# Fitting a nanobody to a mixed acidic and apolar face of an endonuclease

The target is an endonuclease from Desulfosarcina widdelii, and the binder is a nanobody. Each effect on binding described here is computed, as are the structures: it reflects how a structure prediction model scored the interface, not a measurement.

Target sequence: MSKLEKNWVVYLVRCSDHSLYCGISSDLEKRLECHNQGTGAKYTRSRRPVKLLAASAGMTKSDALKLEYRIKQTPADKKLSVLENLGQDVCRPD

Starting nanobody: QVQLQESGGGLVQPGGSLRLSCAASGSVSNILYSGWYRQVPGKERELVATISRRGSTSFADSARGRFTISRGNAKNTVYLQMNNLKPEDTAVYYCWSNVFTGFYLETWGQGTQVTVSS

The predicted pose of the binder on its target:
């Protein structure tokens, strides 16, 4: 898999306890199936079902990791707006 | 921009059936997940059913075995077939979808009332 391919997304799911979980994936539907089957992440395993709130446009894995890190450092009530502002499929301003 | 419109609600006797429809209109390029929530006044919305783009489905325990969910790809339409309806199914039913508008974001319809009265 080329590290320059834009097939990675950053996503937010809302868990059953209304909390948010942020991750990245190159196959979001498969990843969400894993979460809901209990083979995804420890955090989501006890908080199923999870529902997709939002996901970025495709980006490189490197960019997805940077955005994921940014969102994980962001307070819960601001995570969606950060994803919305930084995850869109637009030309990046220099 | 994408708009979701529910239809098919109404008044039905216990044991009856209804089919709800959710049609997406506007600049629809991609829909990843769709589903239905319901809300009784004064309560939080509860999940009823979901369907993925690949057709994988899930259901709340209260709906399992009585409801089915399907997608009509040609019209960007999602259906909820509700059978053997009970008074506790009375609620406003909301359709939602994760729609691409530069990124994927959940979008909600305005709701359709389902009333099951005996």
């Amino acid at each position: 898999m080329s590290k320059l391919e834009k097939n990675w997304v950053v996503y937010l799911v809302r868990c059953s306890d209304h909390s948010l979980y942020c991750g990245i994936s190159s196959d979001l539907e498969k990843r969400l199936e894993c979460h809901n089957q209990g083979t995804g992440a420890k955090y989501t395993r006890s908080r199923r079902p999870v529902k997709l709130l939002a996901a970025s446009a495709g980006m490189t894995k490197s960019d997805a990791l940077k955005l994921e890190y940014r969102i994980k450092q962001t307070p819960a009530d601001k995570k969606l707006s950060v994803l919305e502002n930084l995850g869109q499929d637009v030309c990046r301003p220099d | 921009q994408v708009q979701l419109q529910e239809s098919g609600g109404g008044l039905v006797q216990p044991g009856g059936s209804l089919r709800l429809s959710c049609a997406a209109s506007g600049s629809v390029s991609n829909i990843l997940y769709s589903g239905w929530y319901r809300q009784v006044p004064g309560k939080e919305r509860e999940l009823v059913a979901t369907i993925s783009r690949r057709g994988s489905t899930s259901f709340a325990d209260s709906a399992r075995g009585r409801f089915t969910i399907s997608r009509g790809n040609a019209k960007n339409t999602v259906y909820l077939q509700m059978n053997n309806l009970k008074p506790e199914d009375t609620a406003v039913y909301y359709c939602w979808s994760n729609v691409f508008t530069g990124f994927y974001l959940e979008t909600w319809g305005q709701g359709t009332q389902v009333t099951v009265s005996s």

Numbering is sequential along each chain, not an antibody scheme.

The site poses a mixed chemical problem. One target helix offers acids, Glu29 and Glu33, beside the apolar Leu28 and Leu32. A neighbouring strand runs from Lys51 to Ala55, with polar backbone to satisfy and small apolar side chains to cover. A second helix adds Leu83 and Glu84. In the starting model, the binder's CDR2 arginines face the acids, while its long CDR3 lies along the strand, with Glu106 near the target's Lys51.

## 1. Arg54Ser and Tyr104Ile

This mutant pairs Arg54Ser in CDR2 with Tyr104Ile in CDR3, and its predicted affinity falls sharply. The template is unchanged. Arg54 forms salt bridges with the target's Asp27 and Glu29; Tyr104 packs against the target's Ala55 and pairs with it backbone to backbone. Neither replacement is placed with confidence. Serine carries no charge to answer the acids, which probably contributes.

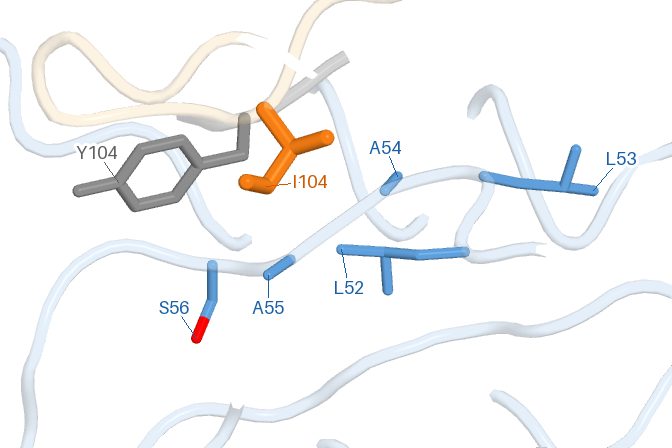
Close-up of Tyr104Ile, with the old side chain in gray, the new one in orange and the target's Leu52, Leu53, Ala54, Ala55 and Ser56 in blue. Dashes in these pictures mark polar contacts in a single prediction; the discussion ignores those that don't recur across predictions.

## 2. Asn98Val and Glu106Arg

Two CDR3 changes, Asn98Val and Glu106Arg, arrive together, and the model makes the mutant much less likely to bind. Both are dropped. In the template, the Asn98 side chain hydrogen-bonds to the backbone of the target's Leu52, and Glu106 forms a salt bridge with the target's Lys51. Valine cannot make that hydrogen bond, and arginine would set like charge near Lys51, a plausible reason for the drop.

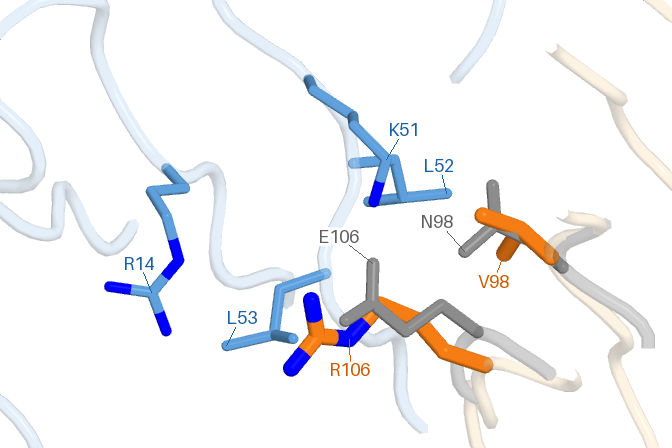
Close-up of Glu106Arg and Asn98Val, laid onto the earlier design's pose, with the target's Arg14, Lys51, Leu52 and Leu53.

## 3. Tyr33Leu and Phe100Leu

Here leucine replaces an aromatic residue twice, as Tyr33Leu in CDR1 and Phe100Leu in CDR3. Computed binding goes down by a large margin, so the template stands. Tyr33 had rested on the target's Glu29 and Leu32, and Phe100 on its Ala57. The new leucines have no reliable position in the model, and the contacts do not show which loss matters.

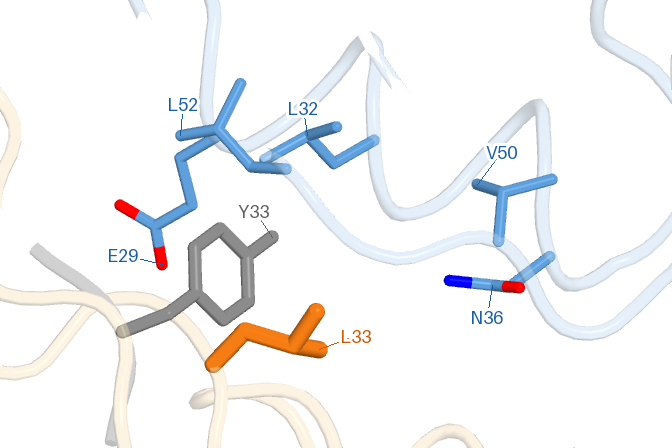
Close-up of Tyr33Leu, with the target's Glu29, Leu32, Asn36, Val50 and Leu52.

## 4. Arg54Leu and Leu105Met

Arg54Leu returns to the CDR2 arginine, and Leu105Met alters CDR3. The mutant is expected to be a weaker binder, plainly though not drastically, and neither change is kept. Arg54 again gives up its salt bridges to the target's Asp27 and Glu29, while Leu105 had packed on the target's Leu80. An uncharged leucine facing acids is the likelier problem, though the pair was not separated.

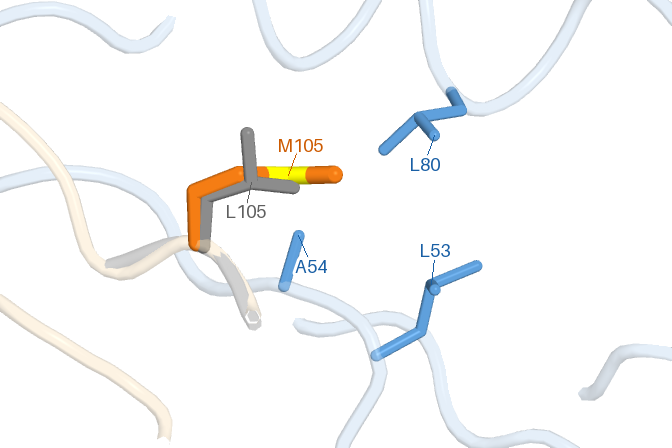
Close-up of Leu105Met, with the target's Leu53, Ala54 and Leu80.

## 5. Thr101Arg and Phe103Met

Both changes, Thr101Arg and Phe103Met, sit in CDR3. Together they are predicted to strengthen binding greatly, and the mutant becomes the template. Residue 101 only grazes the target's Gln88 before and after. Phe103 touched the target's Ser56, Glu84 and Gln88; Met103 keeps these and adds Ala55, Leu83 and Gly87. A flexible, apolar methionine may follow this surface better than a rigid ring. Nearby, Leu105 moves from the target's Leu80 to Glu84, and Glu106 loses its backbone pairing with Leu53.

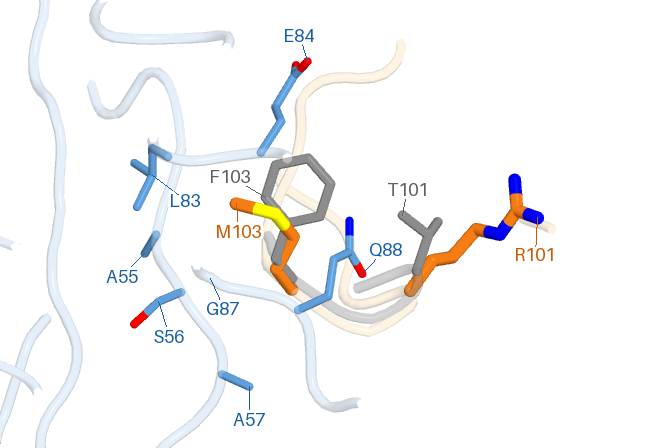
Close-up of Phe103Met and Thr101Arg, with the target's Ala55, Ser56, Ala57, Leu83, Glu84, Gly87 and Gln88.

## 6. Tyr104Phe and Glu106Tyr

Tyr104Phe removes only a hydroxyl, whereas Glu106Tyr replaces an acid with an aromatic ring. Predicted affinity falls steeply, and the template holds. Tyr104 had packed on the target's Ala55 and paired with its backbone; Glu106 had bridged to Lys51 and packed on Leu53. Both new side chains are poorly defined. Losing the negative charge opposite lysine is the more readily explained fault, but the pair leaves this open.

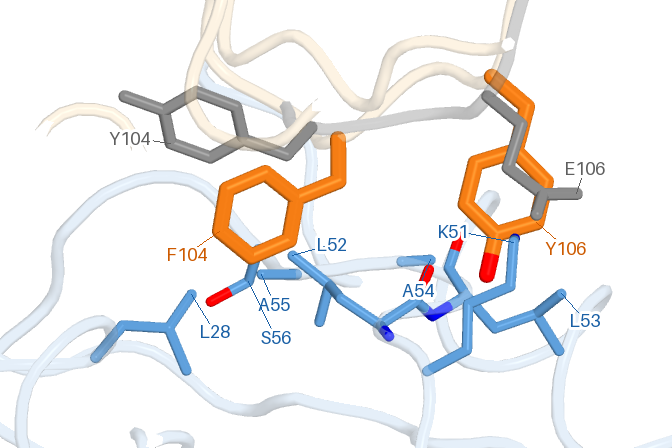
Close-up of Tyr104Phe and Glu106Tyr, laid onto the earlier design's pose, with the target's Leu28, Lys51, Leu52, Leu53, Ala54, Ala55 and Ser56.

## 7. Gly102Arg and Tyr104Ser

Gly102Arg puts a long side chain where there was none, and Tyr104Ser trims an aromatic one. By the model, this mutant is far less likely to bind, and it is set aside. Gly102 pairs through its backbone with the target's Asp89, as Tyr104 does with Ala55. Neither new residue is confidently positioned. Added bulk at 102 and lost apolar surface at 104 could each contribute.

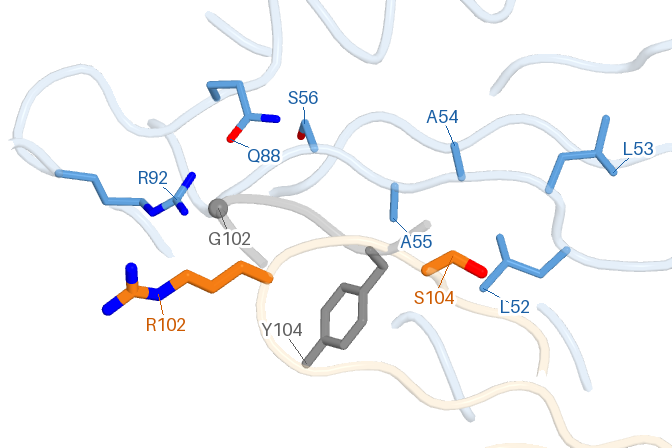
Close-up of Tyr104Ser and Gly102Arg, with the target's Leu52, Leu53, Ala54, Ala55, Ser56, Gln88 and Arg92.

## 8. Ser58Asp and Phe100Tyr

Ser58Asp in CDR2 joins Phe100Tyr in CDR3, and computed binding is essentially level. The template remains as it was. Asp58 still packs on the target's Asn36, and Tyr100 grazes Ala57 and Asp89 where Phe100 had packed on Ala57. Elsewhere in the binder, Ser56 gains a hydrogen bond to the target's Glu33, while Tyr33 and Ser52 lose contacts with Glu29. These small gains and losses may simply cancel.

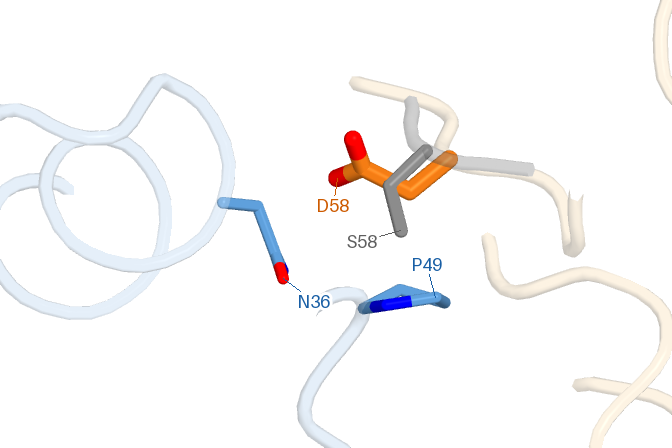
Close-up of Ser58Asp, with the target's Asn36 and Pro49.

## 9. Gly102Asn and Met103Tyr

Neighbouring CDR3 residues change in Gly102Asn and Met103Tyr. The mutant is expected to be a much weaker binder, so Gly102 and Met103 stay. Met103 covers six target residues, from Ala55 and Ser56 to Leu83, Glu84, Gly87 and Gln88, and Gly102 pairs with Asp89. The model settles on no dependable placement for either replacement. A bulky ring probably fits less easily where methionine spreads.

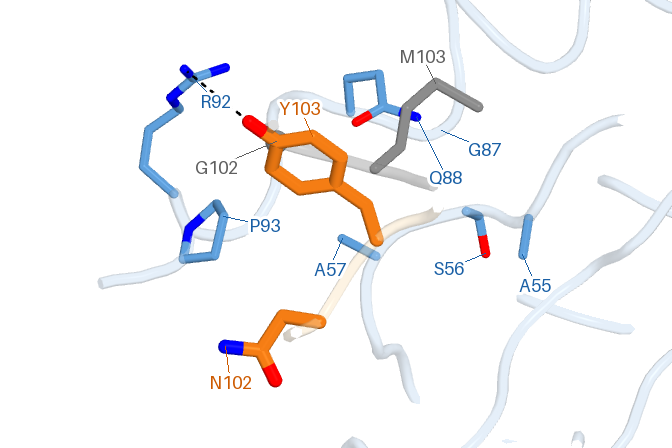
Close-up of Met103Tyr and Gly102Asn, with the target's Ala55, Ser56, Ala57, Gly87, Gln88, Arg92 and Pro93.

## 10. Leu32Gly and Arg101His

Leu32Gly strips a side chain from CDR1, and Arg101His swaps one basic residue for another, weaker base. This pair is predicted to weaken binding severely, and the template carries on unaltered. Leu32 had packed on the target's Leu28 and Glu29; Gly32 holds no steady contact. Residue 101 grazes Gln88 either way, so the missing apolar side chain at 32 is the likelier cause. The binder's Leu47 and Ser58 also lose contacts, although Glu106 regains its backbone pairing with Leu53.

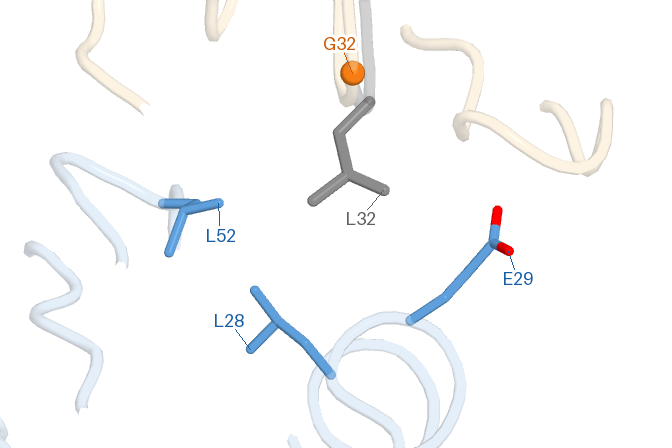
Close-up of Leu32Gly, with the target's Leu28, Glu29 and Leu52.

## 11. Trp96Thr and Glu106Tyr

Trp96Thr and Glu106Tyr both alter CDR3 residues that meet the target's Lys51. Predicted affinity drops a long way, and both originals are retained. Trp96 packs on that lysine, and Glu106 forms a salt bridge with it. Neither substitute has a trustworthy pose. Together they remove a broad aromatic surface and a negative charge, both well suited to a lysine.

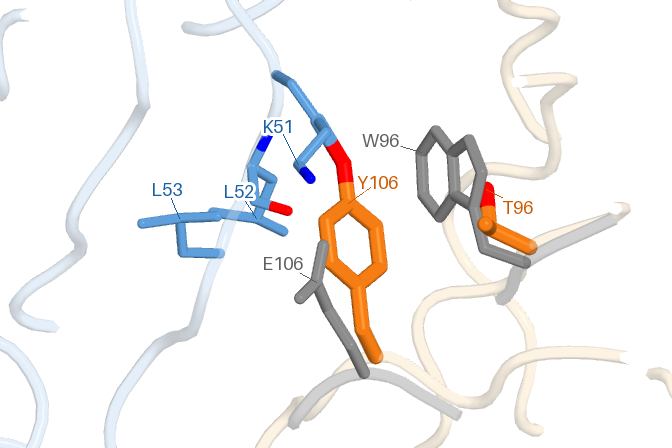
Close-up of Glu106Tyr and Trp96Thr, with the target's Lys51, Leu52 and Leu53.

## 12. Arg54Leu and Gly102Ser

Arg54Leu now appears beside Gly102Ser, and computed binding goes down heavily. The template keeps Arg54 and Gly102. Leu54 has no steady contact, where Arg54 had bridged to the target's Asp27 and Glu29. Ser102 preserves the backbone pairing with Asp89 and even gains a hydrogen bond to Gln88. The lost charge at 54 therefore looks the likelier culprit, even though the binder's Arg53 picks up a salt bridge with Glu29.

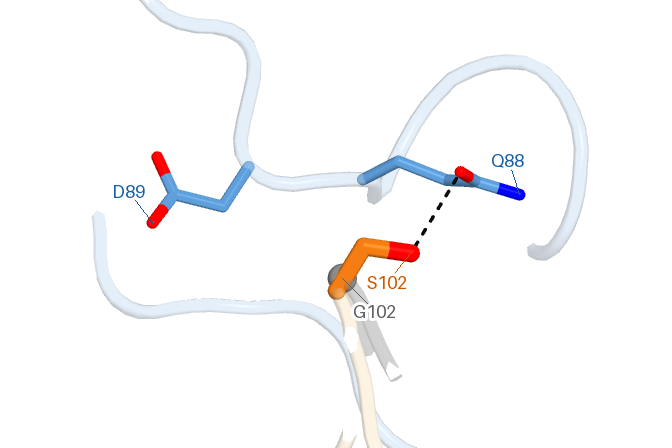
Close-up of Gly102Ser, with the target's Gln88 and Asp89.

## 13. Tyr33Asp and Ser56Val

Tyr33Asp places an acid in CDR1, and Ser56Val an apolar side chain in CDR2. The mutant is more likely to bind, by the model, and becomes the new template. Asp33 merely grazes the target's Leu32, giving up Tyr33's contacts with Glu29. Val56 packs on Glu33 and Gln37, where Ser56 had scarcely reached, and the binder's Ser52 shifts its hydrogen bond from Glu29 to Glu33. Val56's added apolar contact may help, but the share owed to each change is unknown.

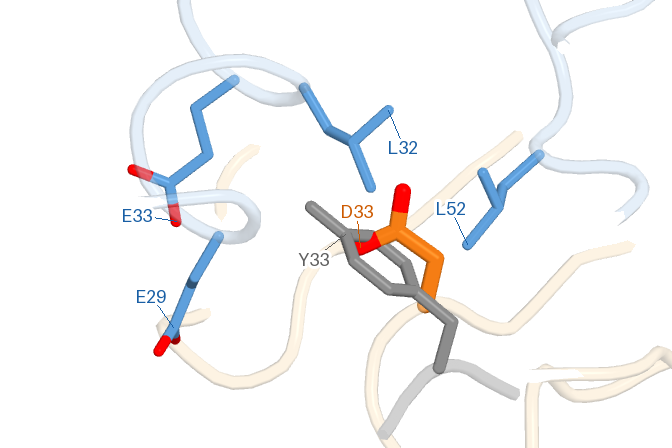
Close-up of Tyr33Asp, with the target's Glu29, Leu32, Glu33 and Leu52.

## 14. Phe100Tyr and Tyr104Trp

Phe100Tyr reappears, this time with Tyr104Trp, so both CDR3 positions stay aromatic. Predicted affinity rises clearly, and both changes carry forward. Trp104 keeps every listed contact of Tyr104: packing on the target's Leu28 and Ala55, and backbone pairing with Ala55. Tyr100 just grazes Ala57, and Gly102 regains its pairing with Asp89. Tryptophan's larger apolar surface may help, though the contacts explain the gain only in part.

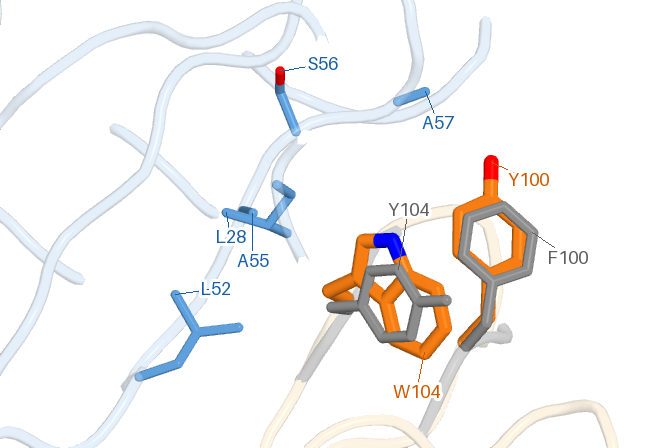
Close-up of Tyr104Trp and Phe100Tyr, with the target's Leu28, Leu52, Ala55, Ser56 and Ala57.

## 15. Ser52Asp and Glu106Leu

Ser52Asp adds an acid to CDR2, while Glu106Leu removes one from CDR3. The result is expected to be a far weaker binder, and the template is kept. Asp52 lies close to the target's Glu29 and Glu33, and the binder's Arg54 loses its contacts with Glu29. Leu106 still packs on Lys51 but without a salt bridge. Charge now seems wrong at both ends: repulsion at 52, a missing partner at 106.

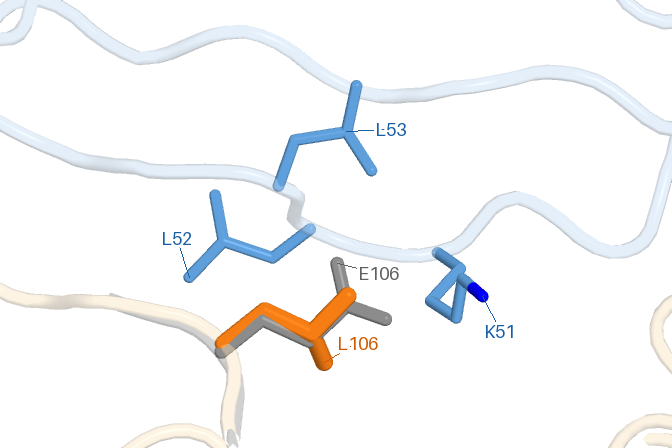
Close-up of Glu106Leu, with the target's Lys51, Leu52 and Leu53.

## 16. Asn98Asp and Leu105Phe

Asn98Asp exchanges an amide for an acid, and Leu105Phe enlarges an apolar side chain. Together they are predicted to weaken binding by a wide margin, so neither is adopted. Asn98 hydrogen-bonds through its side chain to the backbone of the target's Leu52, and Leu105 packs on Glu84. Both replacements lack a confident position. Extra negative charge at 98 or extra bulk at 105 could be to blame.

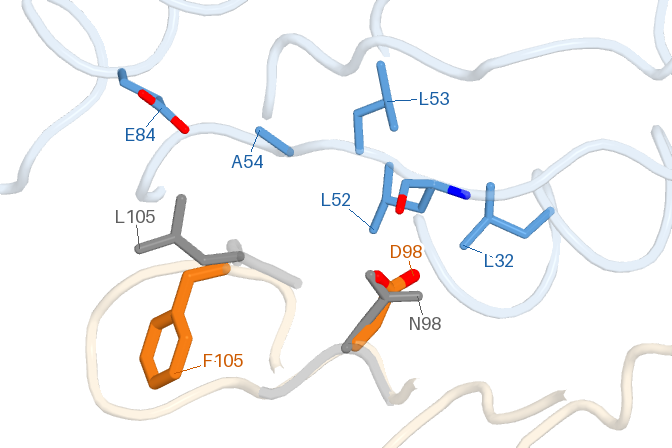
Close-up of Leu105Phe and Asn98Asp, laid onto the earlier design's pose, with the target's Leu32, Leu52, Leu53, Ala54 and Glu84.

## The best design and what this target wants

The best design is the mutant from section 14. It carries Tyr33Asp, Ser56Val, Phe100Tyr, Thr101Arg, Phe103Met and Tyr104Trp, and is predicted to bind far better than the start.

Final nanobody: QVQLQESGGGLVQPGGSLRLSCAASGSVSNILDSGWYRQVPGKERELVATISRRGVTSFADSARGRFTISRGNAKNTVYLQMNNLKPEDTAVYYCWSNVYRGMWLETWGQGTQVTVSS

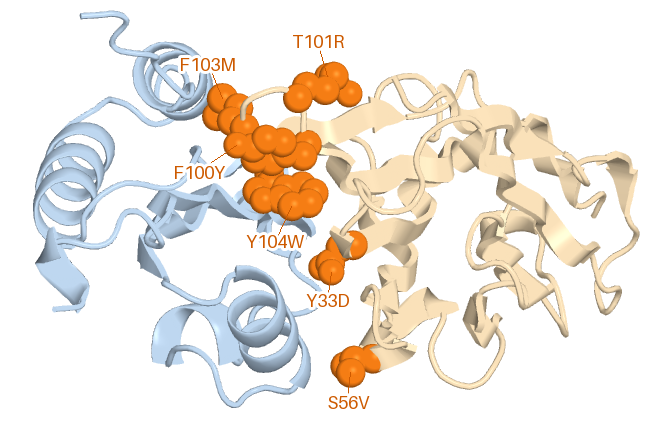
The whole final complex, with the target in pale blue, the binder in pale orange and the side chains that differ from the start as orange spheres.

The predictions favor a binder that matches charge at the edges and fills the apolar middle. Toward the target's Glu29 and Glu33, they favor arginine at 54, an apolar leucine at 32 and no acid at 52; valine at 56 appears in a better mutant, but only alongside Tyr33Asp. Toward Lys51, they favor glutamate at 106, where every replacement tried comes with a large loss, and tryptophan at 96.

Along the strand, asparagine at 98 suits the backbone of Leu52, and a large aromatic at 104 suits Leu28 and Ala55, with tryptophan in the best design. Methionine at 103 spreads well across the second helix, glycine at 102 is best left bare, and leucine at 105 outlasts both methionine and phenylalanine. Position 100 accepts tyrosine; leucine there appears only in a failed pair.

Most of these lessons come from paired changes, so they are leanings rather than isolated effects. The clearest things to avoid are losing the charges at 54 and 106, and adding acid beside the target's own glutamates without checking its surroundings: Asp33 is tolerated in a better mutant, while Asp52 accompanies a large loss.